Mutating a minibinder against Memar_0830

The target is the UPF0146 protein Memar_0830 from Methanomicrobiales.

Target sequence: MCRYKHIERSIGEYIAARYRRAVEVGVGNNPEAAGLIAAAGALMLCTDIRPGIRHDGLTVVTDDVFEPDLRLYEGADLIYAVRPGVEMVPPLIALADRIDSDLLVYHLGCEIYGDGGEVVDCGPALLHRYRCRRL

Starting binder sequence: NEFARKEREILERLKKIGNPEAERMVEKDRQKVREVYKKGPISDPKTRRKLRILIKYMEQVLLEFQ

Folding the sequences together gives this model.
Amino acid sequence: MCRYKHIERSIGEYIAARYRRAVEVGVGNNPEAAGLIAAAGALMLCTDIRPGIRHDGLTVVTDDVFEPDLRLYEGADLIYAVRPGVEMVPPLIALADRIDSDLLVYHLGCEIYGDGGEVVDCGPALLHRYRCRRL
Amino acid sequence: NEFARKEREILERLKKIGNPEAERMVEKDRQKVREVYKKGPISDPKTRRKLRILIKYMEQVLLEFQ
């Protein structure tokens, strides 16, 4: 019996219900949320700074959020990150600003950026919305 | 009060986990709880919202380490 990953499932379900073209930055070795979003048809791709990150059924592209290739993110309605280092939040905000997307971040514990943006309660997970897309 | 009860339950679960990193993270959240109590009465809706968020942070740590 596999142990449930309640946090990642909560994140994935929230995003899949509300977004159509999400990108996960820093997917690493944890594709659980991305997999749920992809199964709903709402994941564009994942990125990670490390080359060679691969997950069956997902598109993973090497990219450095501090010097991003903006073409990868064109058309995204959401950038999201799961447990990023706090230092990654400013460049994530800059990326989301440049492509005009929402930005959602899951932080472990109280290691938040600034005032934490808008806190979104997704059941077991709190997401921090640091940017809202505007048209 | 309900927040004190939830905090006690979290500490009991944390003790069973016995992970030093989880304990450090929860203690950081608990320090923020003490600061919130200094700022205003529990009857204040803004104070209650802050306490609910802090309790949720601790619960997230438990889920990550259990």

Every structure and binding outcome here is a computed prediction rather than a measurement.

Do R49Y and K56L, both in helix 3, make this a better binder? No, it is predicted to be a worse one. Neither the start nor this mutant can be placed reliably on the target, so contacts cannot explain why. The start remains the running best.

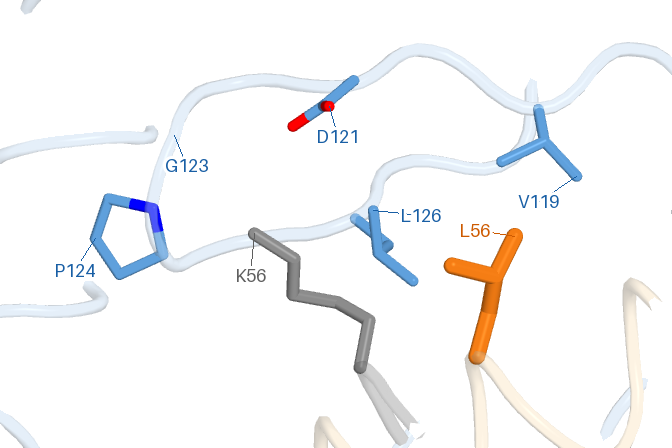
K56L near target Asp121 and Leu126, with the old side chain gray, the new one orange and target residues blue. Throughout, dashed lines are the polar contacts of just the one model drawn; the text goes by what most predictions agree on, which may be fewer bonds.

Do K32R in helix 2 and F65V in helix 3 make this a weaker binder? Yes, predicted binding is weaker. One mutation keeps a positive charge and the other removes an aromatic ring, but the binding geometry is still too uncertain to suggest a cause.

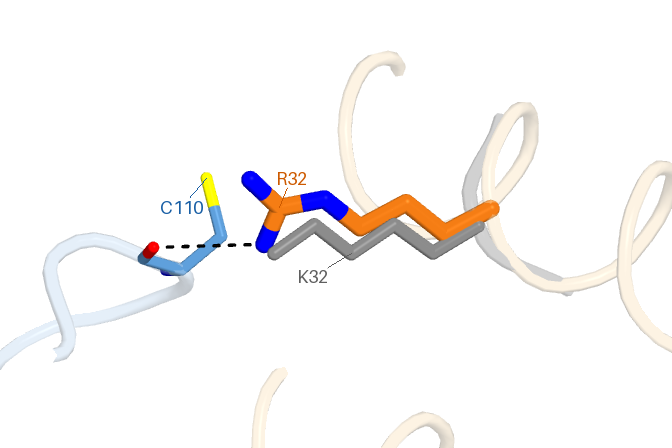
K32R beside target Cys110.

Would E12K, E21R, K56R and Y57K together make binding worse or better? Better, by prediction, and all four carry forward. A defined interface appears. On binder helix 3, Arg56 forms a salt bridge with target Asp121, hydrogen-bonds to the Gly123 backbone and lies against Leu126. Binder Lys57 hydrogen-bonds to the backbone of target Gly109 and rests on Cys110. Binder Lys12 and Arg21, in helices 1 and 2, make no lasting contact, so the helix 3 pair is the likelier cause, though no mutation is isolated.

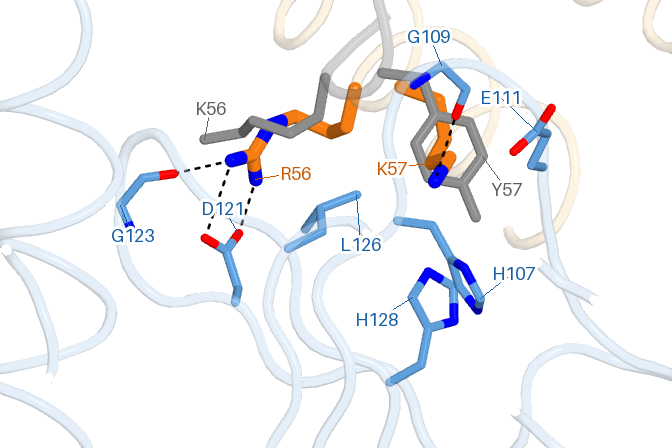
Y57K and K56R with target Gly109, Asp121, Gly123 and Leu126.

Does M25L, in helix 2, improve, impair or maintain binding? It likely improves it, and the mutant becomes the running best. Like methionine, leucine sits against target Leu108, while binder Lys57 gains a hydrogen bond to target His128. The branched, less flexible side chain may fit this hydrophobic spot more snugly.

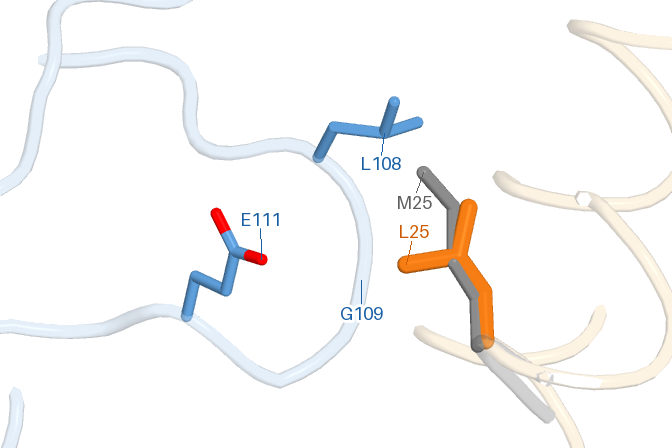
M25L with target Leu108, Gly109 and Glu111.

True or false: would the mutant with K32Y and E64W outperform the running best? False, it is predicted to fall far short. Beforehand, binder Lys32 touches target Cys110, and Glu64 in helix 3 forms a salt bridge with target Arg83, hydrogen-bonds to Tyr106 and meets Leu108. The mutant has no dependable placement. Lost charge pairing or added aromatic bulk could be responsible.

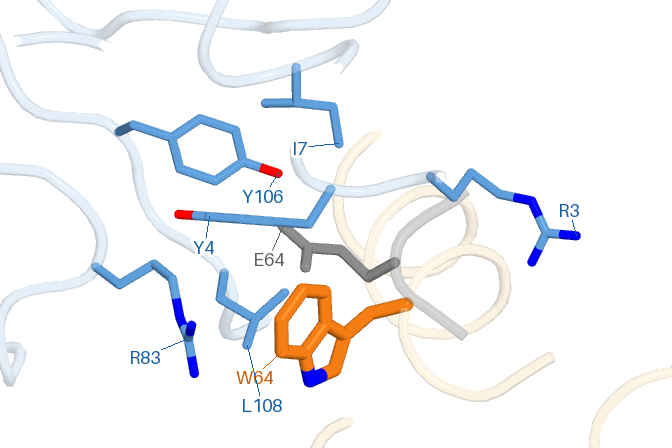
E64W with target Arg83, Tyr106 and Leu108.

Do D29G in helix 2 and Q60A in helix 3 make this a better binder? Yes, a far better one in the prediction, and both carry forward. Binder Asp29 lies against target Cys110 and hydrogen-bonds to its backbone, whereas Gly29 only grazes it. Binder Gln60 contacts target Tyr106 and Ala125 and bonds to the Leu126 backbone, whereas Ala60 just brushes Ile7, Tyr106 and Pro124. Binder Ile53 now meets target Leu126, while Lys57 gives up its bonds to the target backbone at His107 and Gly109. Smaller residues may let the helices settle better, outweighing the lost hydrogen bonds, but their separate contributions are unknown.

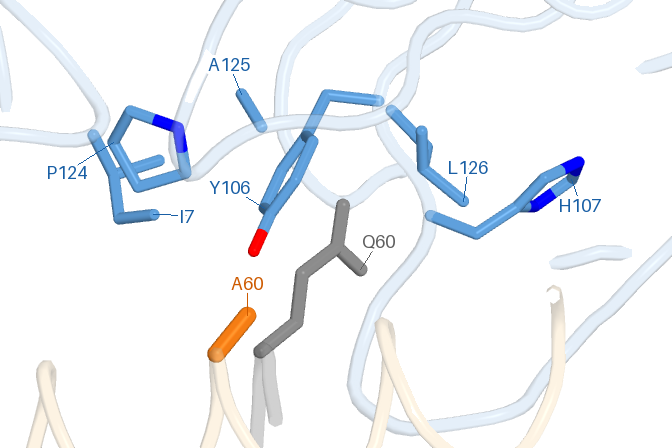
Q60A with target Ile7, Tyr106, Pro124 and Leu126.

Do I10V and R52S make this a weaker binder? No, predicted binding is essentially unchanged. These positions, in helices 1 and 3, have no persistent target contact before or after. Neither mutation is kept.

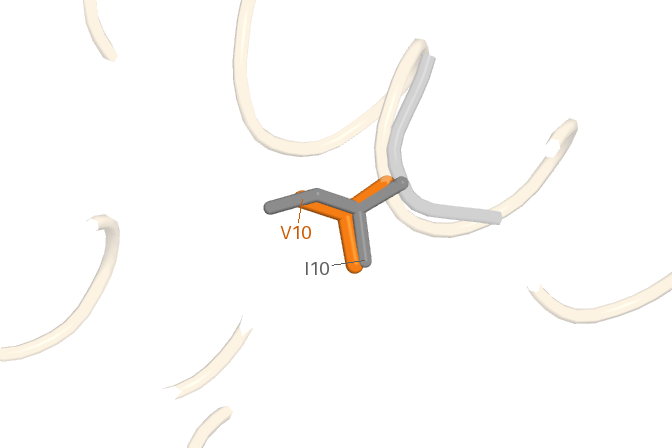
I10V, with no target residue near enough to draw.

Would K6A and K39A make binding worse or better? Neither, as modelled, so the running best stands. The lysines in helices 1 and 2 do not steadily engage the target, nor do the alanines. Binder Leu54 gains contact with target Cys110, without evident benefit.

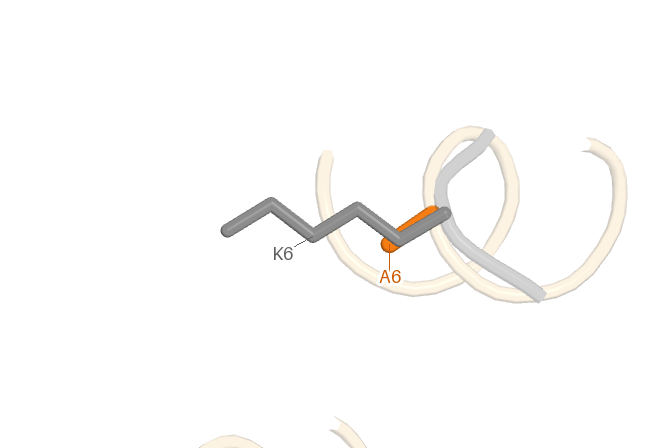
K6A, with no target residue in drawing range.

Do L25V, K32V, K57H and V61H improve, impair or maintain binding? They likely impair it greatly. In the running best, binder Leu25 meets target Leu108, Lys32 meets target Cys110, and Val61 meets target Gly109. Binder Lys57 touches target Cys110 and hydrogen-bonds to His128 and the Glu111 backbone. With all four replaced, no reliable complex emerges, and the blame cannot be divided.

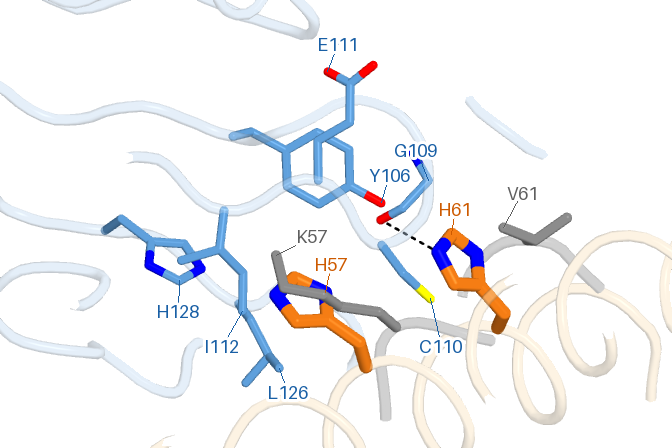
K57H and V61H with target Gly109, Cys110, Glu111 and His128.

True or false: would the R56Y mutant outperform the running best? False, it is expected to bind less well. Tyrosine still reaches target Leu126 and the Gly123 backbone, but a hydrogen bond and packing replace the salt bridge to Asp121. Binder Ile53 also shifts from target Leu126 to Ile112. The target's aspartate seems to prefer a positive partner.

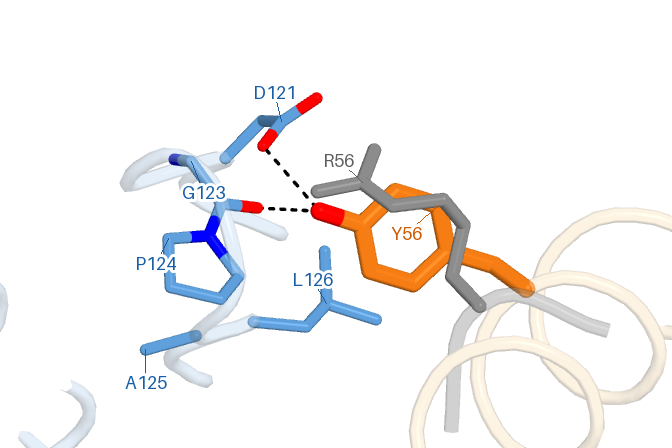
R56Y with target Asp121, Gly123 and Leu126.

Do G29A, R56K, K57Y and A60S make this a better binder? No, the prediction is a far worse one. Binder Lys56 keeps arginine's contacts, Ala29 still only skims target Cys110, and Ser60 adds a hydrogen bond to the backbone of target Pro124. Binder Tyr57 spreads over target Gly109, Cys110, Leu126 and His128, keeping the His128 hydrogen bond but losing the one to Glu111. Binder Ile53 leaves target Leu126. Extra bulk may disturb how the helices sit.

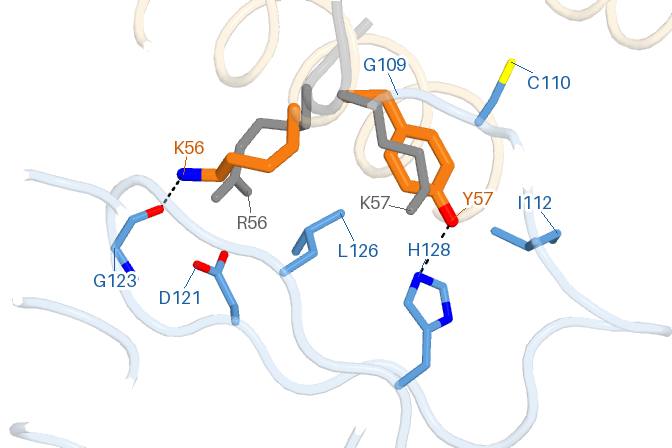
K57Y and R56K with target Cys110, Asp121, Leu126 and His128.

Do K57L and E59G make this a weaker binder? Yes, much weaker by prediction. Binder Leu57 touches target Cys110 and Leu126, but its side chain cannot hydrogen-bond to Glu111 or His128. Binder position 59 has no regular target contact either way, though glycine there may destabilize helix 3.

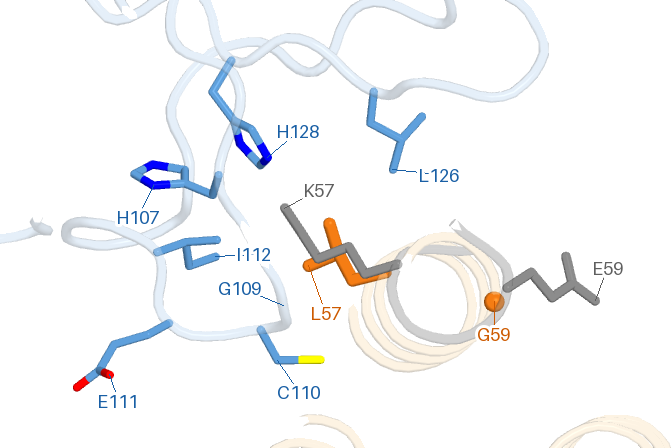
K57L and E59G with target Cys110, Glu111, Leu126 and His128.

Would Q66L, at the binder's C-terminus, make binding worse or better? Neither, since computed binding is about the same, and the mutation is not kept. Glutamine only brushes target Cys2 and leucine finds no steady partner, so this position seems to matter little.

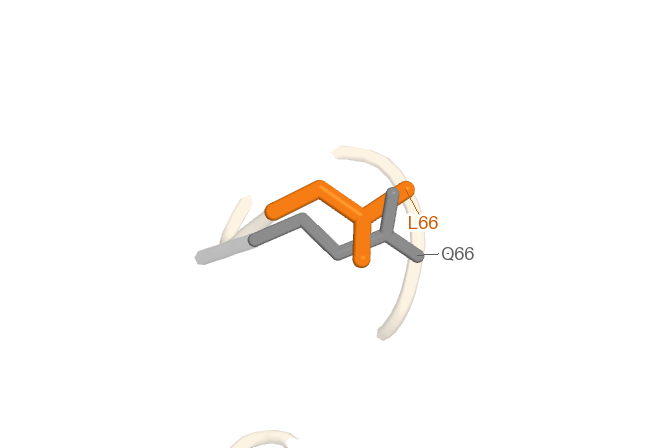
Q66L, with no target residue close enough to show.

Do L25H, K32R, L63F and E64L improve, impair or maintain binding? They likely impair it. Binder His25 retains contact with target Leu108 and adds Gly109, and binder Phe63 settles on target Pro124, but Arg32 only grazes the target around Cys110. Binder Leu64 touches target Ile7 instead of bonding to Arg83 and Tyr106, and Arg56 loses its bond to the backbone of target Gly123. The new nonpolar contacts apparently fail to repay the polar losses.

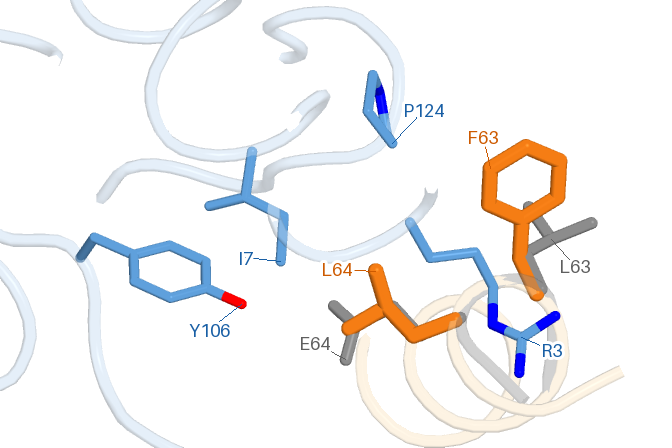
E64L and L63F with target Ile7, Tyr106 and Pro124, the old binder overlaid on the new pose.

True or false: would the mutant with G29A, R56K, K57Y and E59K outperform the running best? False, its predicted binding is far poorer. Contacts at binder positions 29 and 56 are unchanged, and position 59 stays unengaged. Binder Tyr57 again trades the bond to the backbone of target Glu111 for broader packing. A new salt bridge from binder Lys28 to that glutamate does not rescue the mutant.

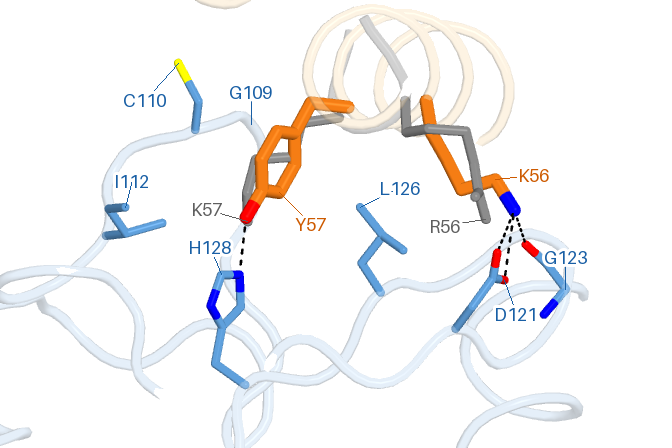
K57Y and R56K with target Gly109, Cys110, Asp121 and His128.

Do I10V, Y37R, R56K and K57Y make this a better binder? No, it is modelled as far worse. Binder positions 10 and 37 make no sustained contact, Lys56 preserves arginine's partners, and Tyr57 again packs widely without bonding to target Glu111. All three mutants combining R56K with K57Y fare very poorly, which implicates the pair without separating its members.

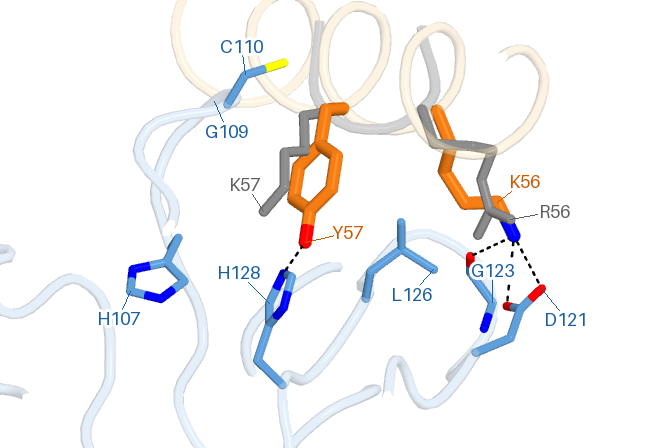
K57Y and R56K with target His107, Cys110, Asp121 and Leu126.

Does K57L alone make this a weaker binder? Yes, expected binding is weaker. Leucine keeps contact with target Cys110 and adds Leu126, but loses the hydrogen bonds to Glu111 and His128, suggesting that lysine's charged tip matters. The drop is smaller than with E59G included, so that glycine probably carries its own cost.

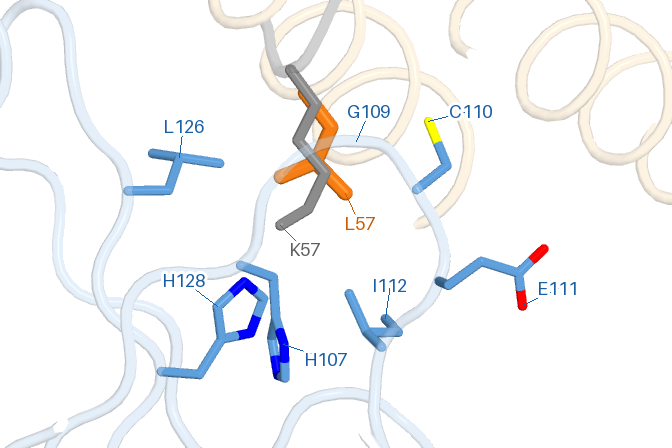
K57L with target Cys110, Glu111, Leu126 and His128.

Would L25V, L54W, K57W and L63Y make binding worse or better? Far worse, according to the prediction. Binder Leu25 and Lys57 hold established contacts, while Leu54 lightly touches target Cys110 and Leu63 skims target Tyr4 and Pro124. The mutant cannot be positioned with confidence, so crowding by the aromatic side chains is only a guess.

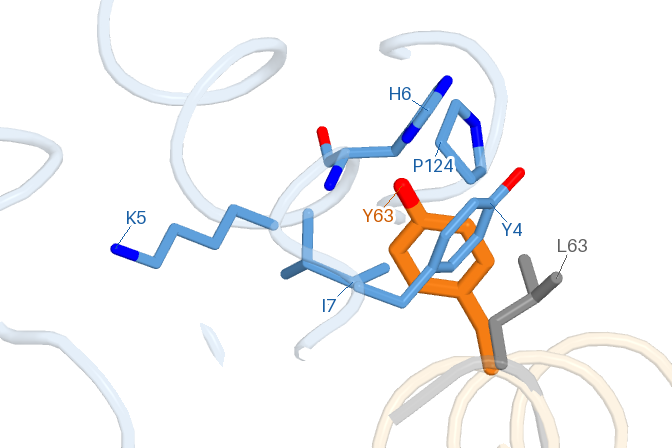
L63Y with target Tyr4, Ile7 and Pro124, the mutant overlaid on the earlier design's pose.

Does R56D improve, impair or maintain binding? It likely impairs it severely. The short aspartate loses the bonds to target Asp121 and Gly123 and scarcely reaches Leu126. Binder Lys32 and Ile53 also lose their packing. Repulsion from target Asp121 and poor reach may explain why aspartate costs more than neutral tyrosine.

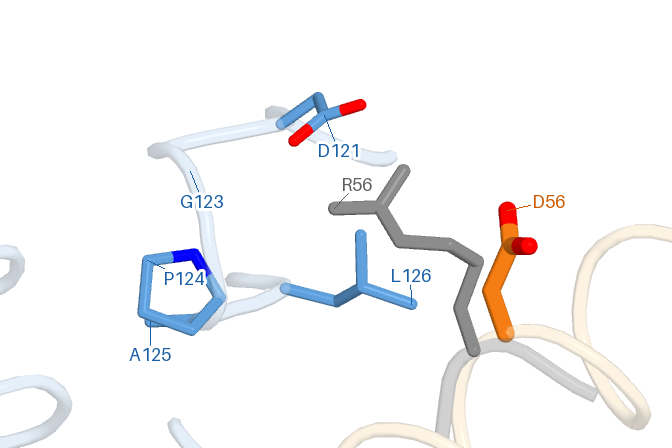
R56D with target Asp121, Gly123 and Leu126.

The overall best design carries E12K, E21R, M25L, D29G, K56R, Y57K and Q60A. Its interface is modelled with confidence, and it is predicted to bind far better than the start.

Final binder sequence: NEFARKEREILKRLKKIGNPRAERLVEKGRQKVREVYKKGPISDPKTRRKLRILIRKMEAVLLEFQ

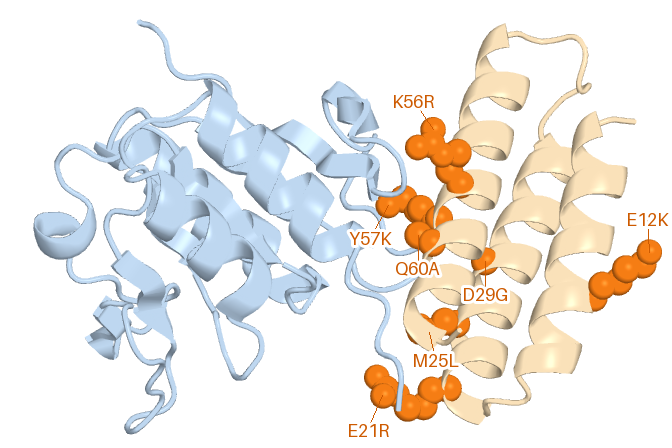
The whole final complex, with the target pale blue, the binder pale orange and side chains that differ from the start as orange spheres.

The predictions favor a binder whose helix 3 offers long, charged side chains: Arg56 for target Asp121 and the Gly123 backbone, Lys57 for target His128 and the Glu111 backbone, and Glu64 for target Arg83 and Tyr106. Single mutations support the first two, while Glu64 changes only in combinations. Around them, binder Leu25, Lys32, Ile53 and Val61 supply aliphatic packing against target Leu108, Cys110, Leu126 and Gly109, respectively. Very small residues at binder positions 29 and 60 are favored as a pair.

The predictions disfavor losing or reversing the charge at binder position 56, putting leucine at 57, and combining Lys56 with Tyr57. Less directly, they argue against glycine at 59 and against adding several bulky aromatic residues to the interface.